Substitutions in a nanobody against an ACT domain-containing protein

The target is an ACT domain-containing protein from Eubacteriales.

Target sequence: MAVKQISVFVENQVGKLAEIADYLNEAGVNIRAFAISDTTDFGILRMIVNDPEKAEEVLLENHISVSIIDVMVVSIPDEQGNFAKIMRALADAGQNIEYAYAFLTPEAGFATVIVRVDDPQKGTDALKTAGIRVLEQGEII

Starting nanobody, numbered sequentially along the chain: QVQLVESGGGLVQVGGSLRLSCVVSGSILFNDVIGWYRQAPGKRREMVADIFFNGYAEYAGSVKGRFTISRDNAKKTSYLQMNNVKPEDTGVYYCRLNSKKSYWGQGTQVTVSS

The two are predicted to dock like this:
């Protein structure tokens, strides 16, 4: 099962991000990674959580609508050349990377990154063939 | 009571275009997301596109660059413009309103023929 990313429209209002974090925390949902994108008119909060279905439920109950898409989560030893290996394997598979961000608390000795590509299944197959670990949703704790 | 009605499905040739519509009856809240999902026979229902109230949209990678989602908030209507369609686009297309809970339409069939 591919990893789900939650996208939330964030009003330019004091305390909104804290409210979202509080709702998720009170529901027992762990935020493992996030990124915030600002545009001229609004912000988009992107998150990886351990329970995307629960996160959607609690956010909707609190009048916060979300969009959910598939992304890749890649875990590799934090050693010289391994980032380039990931980028090369994706490029060789014809995958364009739209954006990437990192886990807040990766496993010690590992780099864990989220990568948004055109075809997550094709990207996953390419990385697995190259011996690179790609996490599934059930591994996000 | 919220209801969603999809329309515009049908038969379309490979490489052709089709425009789907979804009309929402009932209240739409500021942060509500309207989305399009699809299901081919024997496969899971998959996200195609979502659009926020302000027009910001997200797409499945498989349709990015070919499909465009839009919404007319005054008409409570979302459109899915499908260009350069492929056989894999065949399926039942569902409109979703992601509000206090998820509301779904009954679906409209899109069949891509060669």
């Amino acid at each position: 099962m591919a990893v789900k990313q939650i996208s939330v429209f964030v009003e330019n209002q004091v305390g909104k991000l804290a409210e979202i974090a509080d709702y998720l925390n009170e529901a027992g949902v762990n935020i493992r990674a996030f990124a915030i994108s600002d545009t001229t008119d609004f912000g988009i909060l992107r998150m990886i959580v351990n329970d995307p279905e629960k996160a959607e439920e609690v956010l909707l109950e609190n009048h916060i609508s979300v969009s959910i898409i598939d992304v890749m989560v890649v875990s590799i030893p934090d050693e010289q050349g391994n980032f380039a290996k990931i980028m090369r394997a994706l490029a060789d598979a014809g995958q364009n990377i739209e954006y990437a961000y990192a886990f807040l608390t990766p496993e010690a000795g590992f780099a864990t990154v989220i990568v948004r590509v055109d075809d997550p299944q094709k990207g996953t197959d390419a990385l697995k063939t190259a011996g690179i670990r790609v996490l599934e949703q059930g591994e996000i704790i | 009571q919220v209801q969603l009605v999809e329309s515009g499905g049908g038969l379309v040739q490979v490489g052709g275009s089709l425009r789907l519509s979804c009309v929402v009856s009932g209240s739409i809240l500021f942060n509500d997301v309207i989305g399009w999902y699809r299901q081919a026979p024997g496969k899971r229902r998959e996200m195609v596109a979502d659009i926020f109230f302000n027009g910001y949209a997200e797409y499945a990678g498989s349709v990015k660059g070919r499909f465009t989602i839009s919404r007319d908030n005054a008409k409570k209507t979302s459109y899915l413009q499908m260009n350069n369609v492929k056989p894999e686009d065949t399926g039942v297309y569902y409109c979703r309103l992601n509000s206090k809970k998820s509301y779904w339409g009954q679906g409209t069939q899109v069949t891509v023929s060669s």

All structures and binding outcomes here are computed predictions, and none comes from an experiment.

How is predicted binding affected by N98R, in the binder's CDR3?

Result: Positively, and by a wide margin. N98 hydrogen bonds to target E56 and rests against target L60. Arginine makes a salt bridge with E56 and packs against target V66 as well as L60, keeping a hydrogen bond to the V66 backbone but losing one to target S65. A long chain with a positive tip probably suits this spot, where an acid lies beside nonpolar residues. This design becomes the parent, the basis for further substitutions and comparisons.

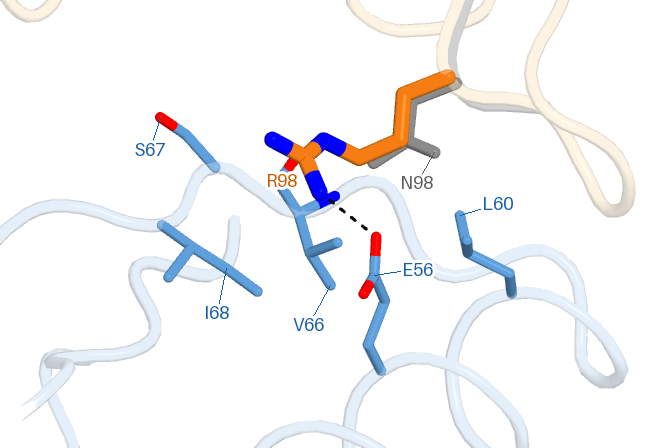
N98R with target E56, L60, V66, S67 and I68, showing the old side chain in gray, the new one in orange and target residues in blue. Dashes in these pictures mark polar contacts in a single prediction; the text goes by what most predictions agree on, which may be fewer bonds.

Does F30K, in CDR1, strengthen the binder's hold on the target?

Result: Yes, predicted binding is stronger. F30 has no stable partner on the target, whereas lysine forms a salt bridge with target E11. Binder N31 also gains a hydrogen bond to the backbone of target H63. The new charge pair is a likely source of the benefit, and this design is now the parent.

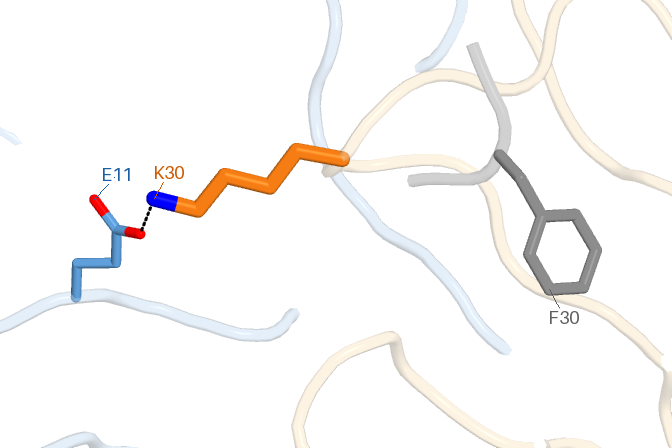
F30K beside target E11, with the old binder laid onto the new pose.

What is the binding outcome of combining N54I in CDR2 with R96Y and S99W in CDR3?

Result: Impaired binding is predicted. Isoleucine keeps the contact with target F9 and adds target F42, but tyrosine gives up the salt bridge from binder R96 to target E56. Tryptophan, like serine, only grazes target L60. Nearby contacts shift, and binder N31 loses its hydrogen bonds to the target. The missing salt bridge is a plausible cause, although the three effects cannot be separated. The parent is kept.

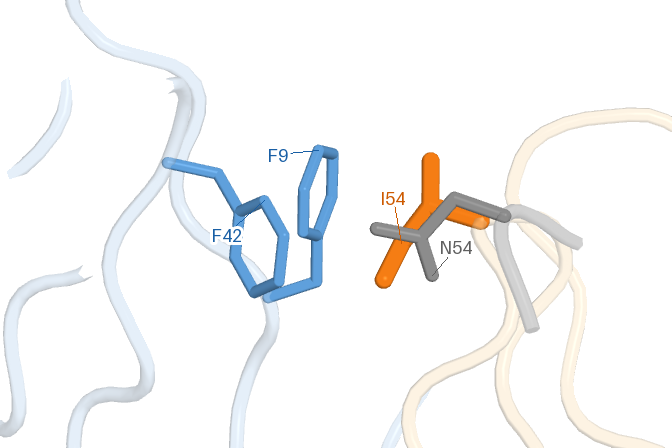
N54I with target F9 and F42.

Would E58M, in CDR2, be a gain or a loss for binding?

Result: A large predicted loss. In the parent, E58 hydrogen bonds to target S7 and S67, while methionine merely lies against S7. These serines appear to need a good hydrogen bond acceptor, which a nonpolar chain of similar length cannot replace. E58 stays.

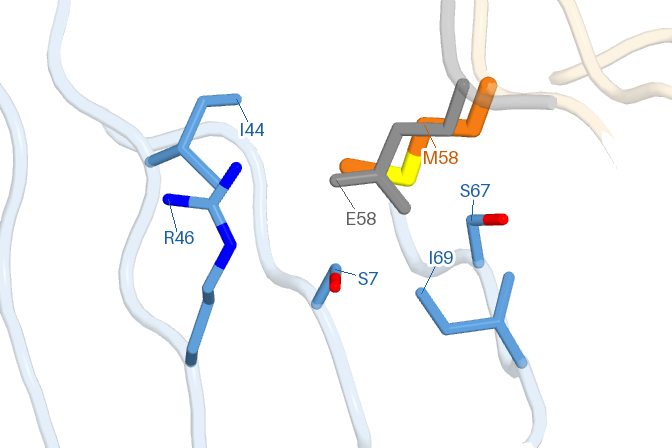
E58M among target S7, I44, R46, S67 and I69.

How does binding respond to D50Y in CDR2?

Result: Very negatively, in the prediction. D50 both touches and hydrogen bonds to target S67, and tyrosine retains only the packing. Binder F52 and E58 also lose their contacts with S67, and a backbone hydrogen bond between binder S62 and target D118 disappears. The bulky ring probably disturbs the residues gathered around S67, and it is not adopted.

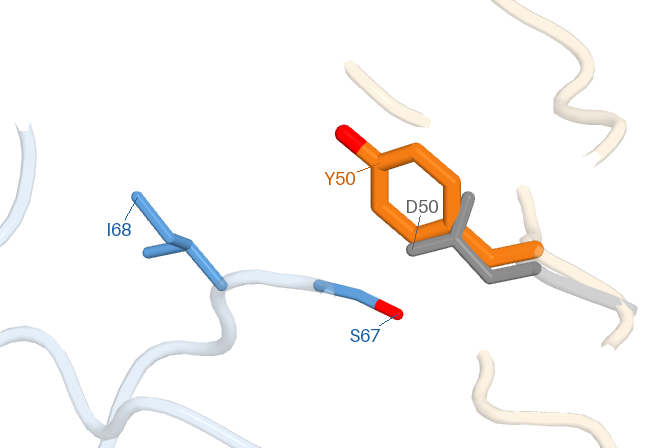
D50Y next to target S67 and I68.

Do F52H and Y56R in CDR2, together with S99G in CDR3, tighten the binder's grip?

Result: No, predicted binding gets much weaker. In the parent, F52 covers target F9, S65, V66 and S67, while Y56 lies against target F42 and I44 and hydrogen bonds to target R46. The new design cannot be placed reliably on the target, so its contacts are unknown. Replacing two well-packed rings and bringing a positive charge near R46 could both hurt, as could a more flexible CDR3. All three substitutions are dropped.

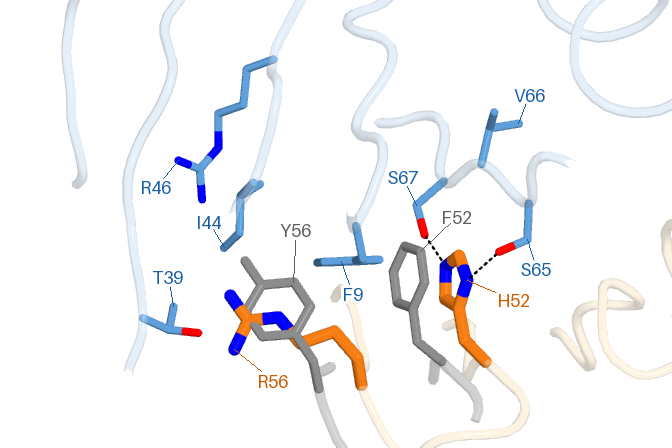
F52H and Y56R with target F9, T39, I44, R46, S65, V66 and S67.

How would you characterise binding after S99I alone, in CDR3?

Result: Greatly impaired, as modelled. Both serine and isoleucine only brush target L60, so the local contacts do not explain the drop. Elsewhere, binder K30 loses its salt bridge to target E11 and binder R98 comes away from target V66, which may reflect a shift in how the binder sits. The parent keeps S99.

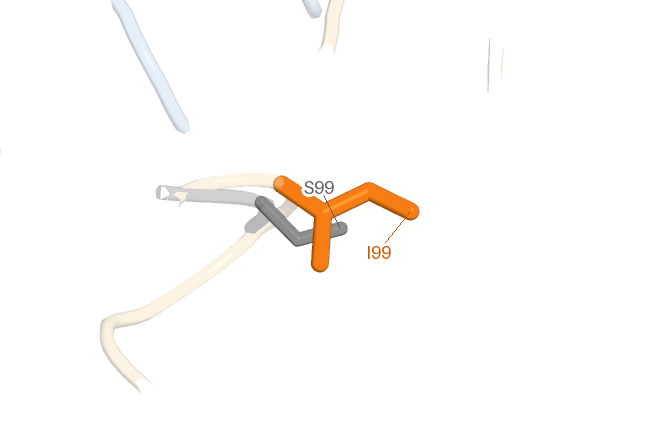
S99I, with no target residue near enough to be drawn.

Is F52N, in CDR2, a gain or a loss for binding?

Result: A substantial computed loss. Phenylalanine spans target F9, S65, V66 and S67, but asparagine reaches only F9. Binder Y56 picks up a contact with F9 as binder N54 loses its own. A small polar side chain seems unable to cover this surface as the broad ring does, and F52 remains.

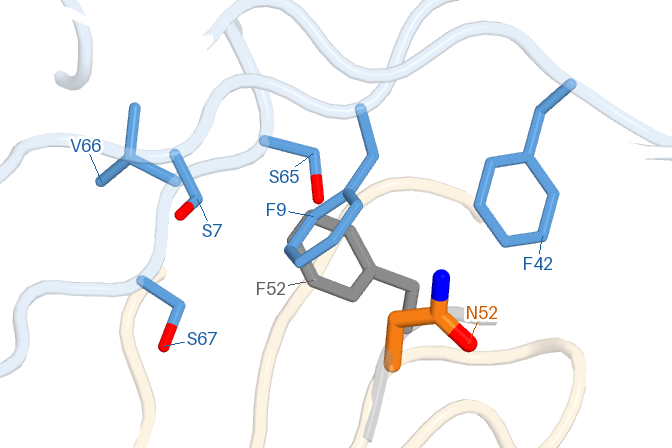
F52N with target S7, F9, F42, S65, V66 and S67.

How is binding affected by N54A in CDR2?

Result: Negatively, with a large predicted drop. Alanine touches target F9 just as asparagine does, and binder Y56 gains a contact with that ring, so the contacts offer no clear explanation. Asparagine may help the loop hold its shape. The parent is unchanged.

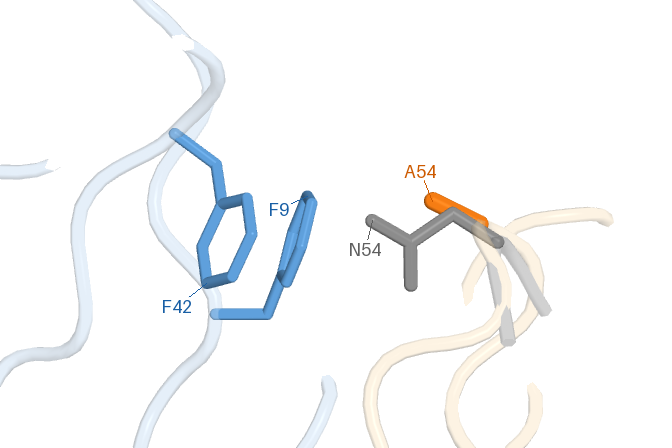
N54A beside target F9 and F42.

Does V33L, in CDR1, make the binder hold on more firmly?

Result: No, binding is expected to be far weaker. Valine sits against target S65, and leucine extends to target S67 too. Although binder R98 gains hydrogen bonds, binder F52 loses its packing against target S65 and V66, and binder N31 loses its bond to target H63. The extra bulk may displace these neighbours. V33 is retained.

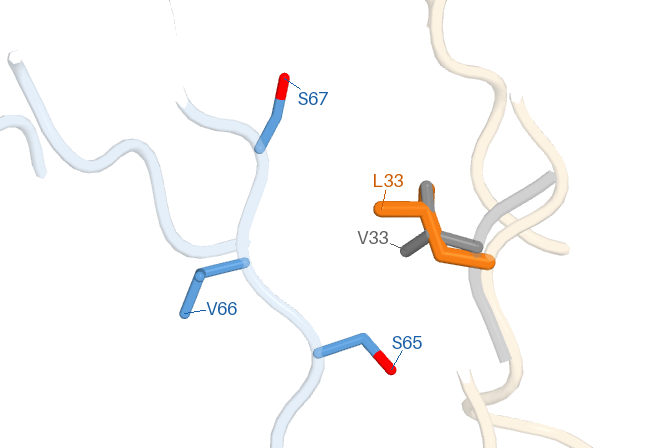
V33L with target S65, V66 and S67.

What binding outcome follows from V33T at the same position?

Result: Essentially unchanged binding is predicted. Threonine trades valine's packing against target S65 for a hydrogen bond to the backbone of target V66. Binder F52 gains target I44, while binder K30 loses its salt bridge. Threonine is close to valine in size and shape, which may be why it is tolerated. The parent stays as it is.

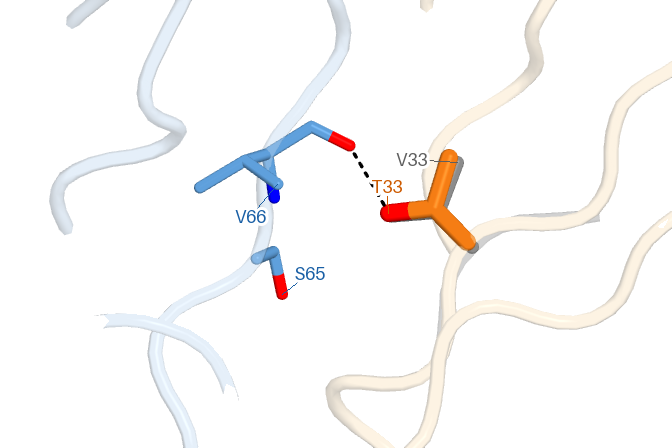
V33T next to target S65 and V66.

Would binding gain or lose from N54M in CDR2?

Result: It is predicted to lose. Methionine preserves the contact with target F9 and adds no other, while the backbone bond from binder S62 to target D118 is lost. Taken with alanine, this suggests that asparagine supplies something a nonpolar side chain does not. N54 stays.

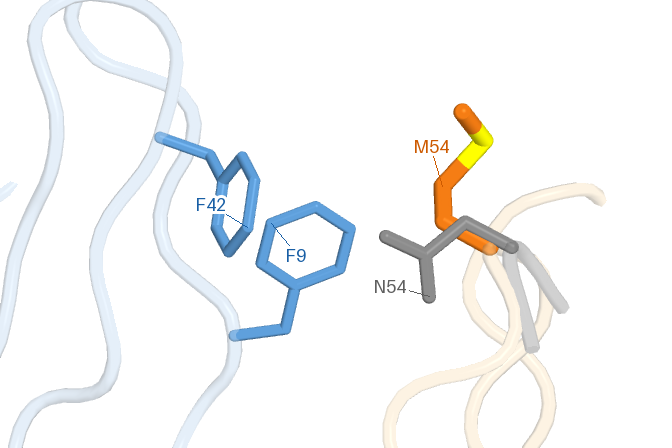
N54M with target F9 and F42.

What effect does F53S, in CDR2, have on binding?

Result: A negative one, in the prediction. The parent's F53 rests against target F9, whereas serine makes no lasting contact with the target. Removing the packing between two aromatic rings probably accounts for the decline, and F53 is kept.

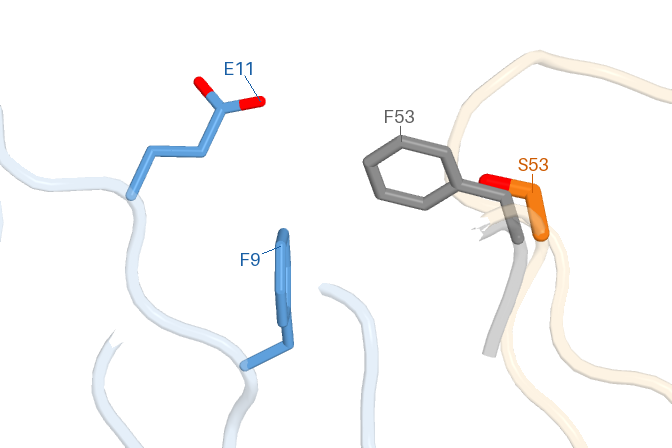
F53S near target F9 and E11.

Does N31Y, in CDR1, strengthen binding?

Result: No, computed binding stays roughly where it was. N31 hydrogen bonds to the backbone of target H63, while tyrosine both hydrogen bonds to H63 and leans against it. Either residue uses its own backbone to bond with target S65. The two arrangements appear comparable, and the parent keeps N31.

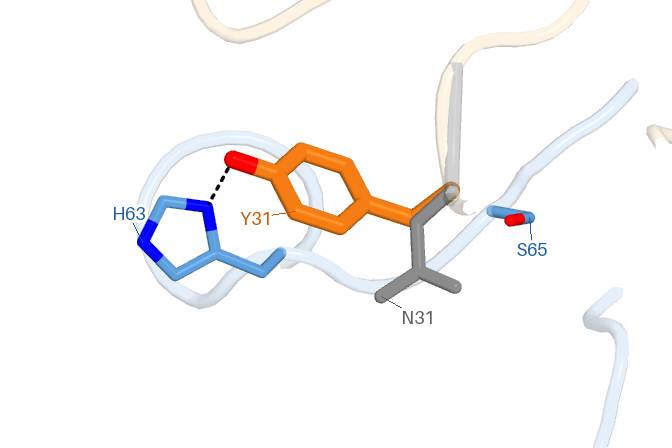
N31Y with target H63 and S65.

How would you describe binding with I28L and I34V in CDR1 plus K100G in CDR3?

Result: Improved, according to the prediction. Binder positions 28 and 34 have no persistent target contact before or after. K100 lies against target H63, while glycine only skims target L60, E61 and H63, and the bond from binder S62 to target D118 is lost. These contacts do not account for the gain. Loop shape or internal packing may be responsible, but no single substitution can be credited. All three pass into the new parent.

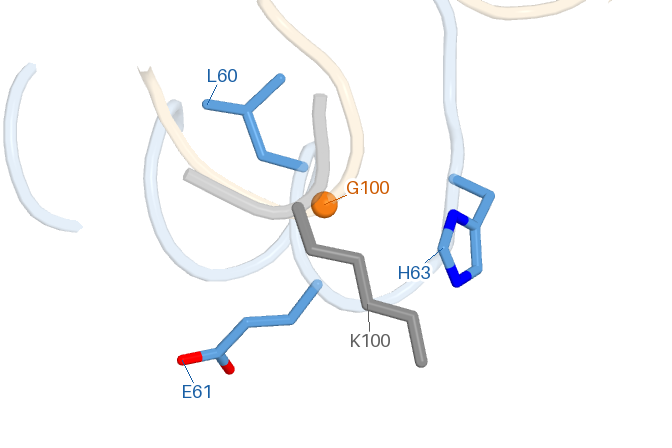
K100G with target L60, E61 and H63.

Would D50E, in CDR2, count as a gain or a loss?

Result: A loss in modelled binding. Glutamate keeps aspartate's hydrogen bond and packing with target S67, and even adds a bond to the backbone of target I68. The contacts alone therefore give no reason for the decline. Together with D50Y, it suggests that this site prefers a short side chain. D50 remains.

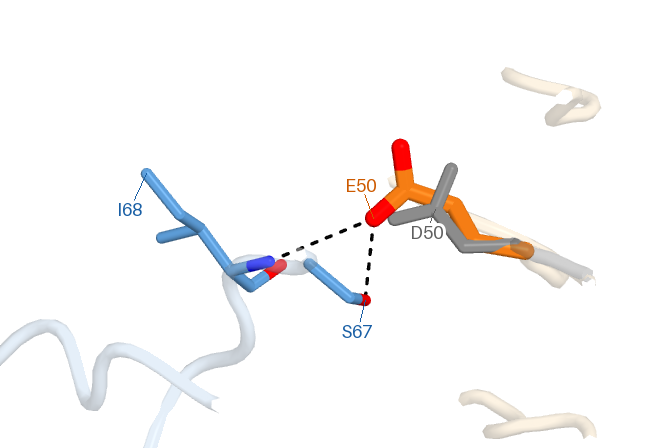
D50E beside target S67 and I68.

How is binding affected by R98N, which restores the starting residue in CDR3?

Result: Negatively, and the predicted effect is large. Asparagine still touches target L60 and makes a backbone hydrogen bond to target S65, but the salt bridge to target E56 and the packing against target V66 are gone. Binder E58 also loses its bond to target S67. This supports the value of arginine's charge and reach, and R98 is retained.

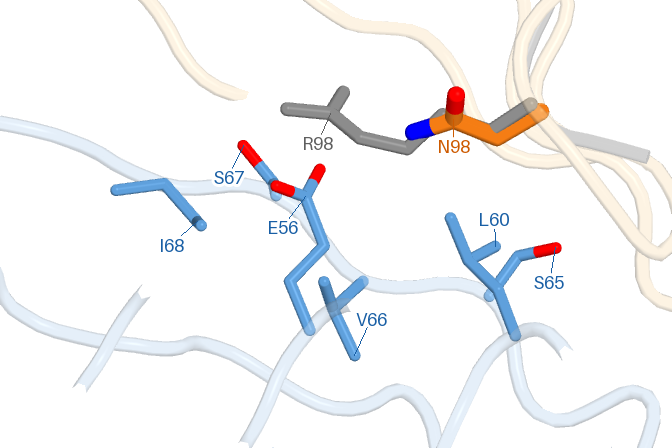
R98N among target E56, L60, S65, V66, S67 and I68.

Does V33L strengthen binding now that the parent carries L28, V34 and G100?

Result: No, predicted binding gets weaker. Leucine touches target S65, V66 and S67, where valine touches only S65. Once again, binder F52 loses S65 and V66, and binder N31 loses its bond to target H63. In both parents, leucine seems to gain contacts at its neighbours' expense, and it is not kept.

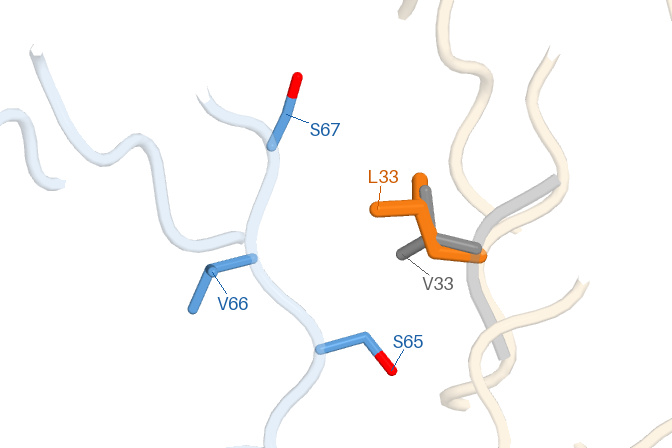
V33L beside target S65, V66 and S67.

The best design overall carries I28L, F30K, I34V, N98R and K100G. It is predicted to bind far better than the starting nanobody, and its interface is modelled with confidence.

Final sequence: QVQLVESGGGLVQVGGSLRLSCVVSGSLLKNDVVGWYRQAPGKRREMVADIFFNGYAEYAGSVKGRFTISRDNAKKTSYLQMNNVKPEDTGVYYCRLRSGKSYWGQGTQVTVSS

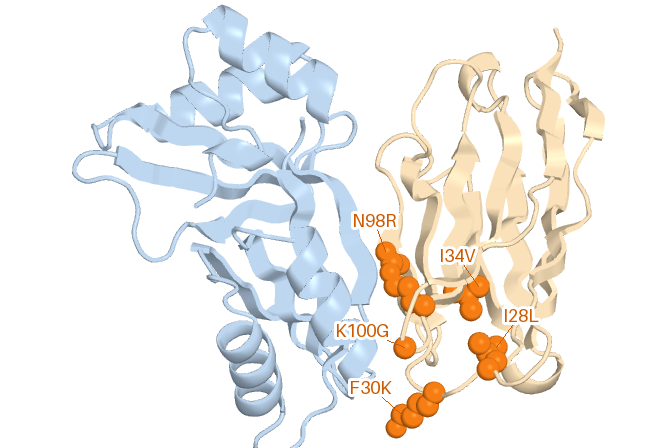
The whole final complex, with the target in pale blue, the binder in pale orange and side chains that differ from the start as orange spheres.

The predictions favor a binder that meets the target's E56 and E11 with positive charges. The clearest case is arginine at binder position 98, which joins binder R96 in pairing with E56 while packing against target L60 and V66. Lysine at binder position 30 supplies the partner for E11.

Across the target's strands, they favor aromatic rings at binder positions 52 and 53 against target F9, and the acids D50 and E58 to hydrogen bond with the target's serines. Binder Y56 covers target F42 and I44, though it is never changed alone. Binder M47, Y59 and K64 also contact the target, but their importance is untested.

The predictions further favor keeping binder N54 and S99, a side chain of valine's size at 33, and L28, V34 and G100 as a set, while position 31 accepts asparagine or tyrosine. They argue against removing the CDR2 rings, making positions 54 or 58 nonpolar, and adding bulk at 33, 50 or 99, even when the larger residue touches more of the target.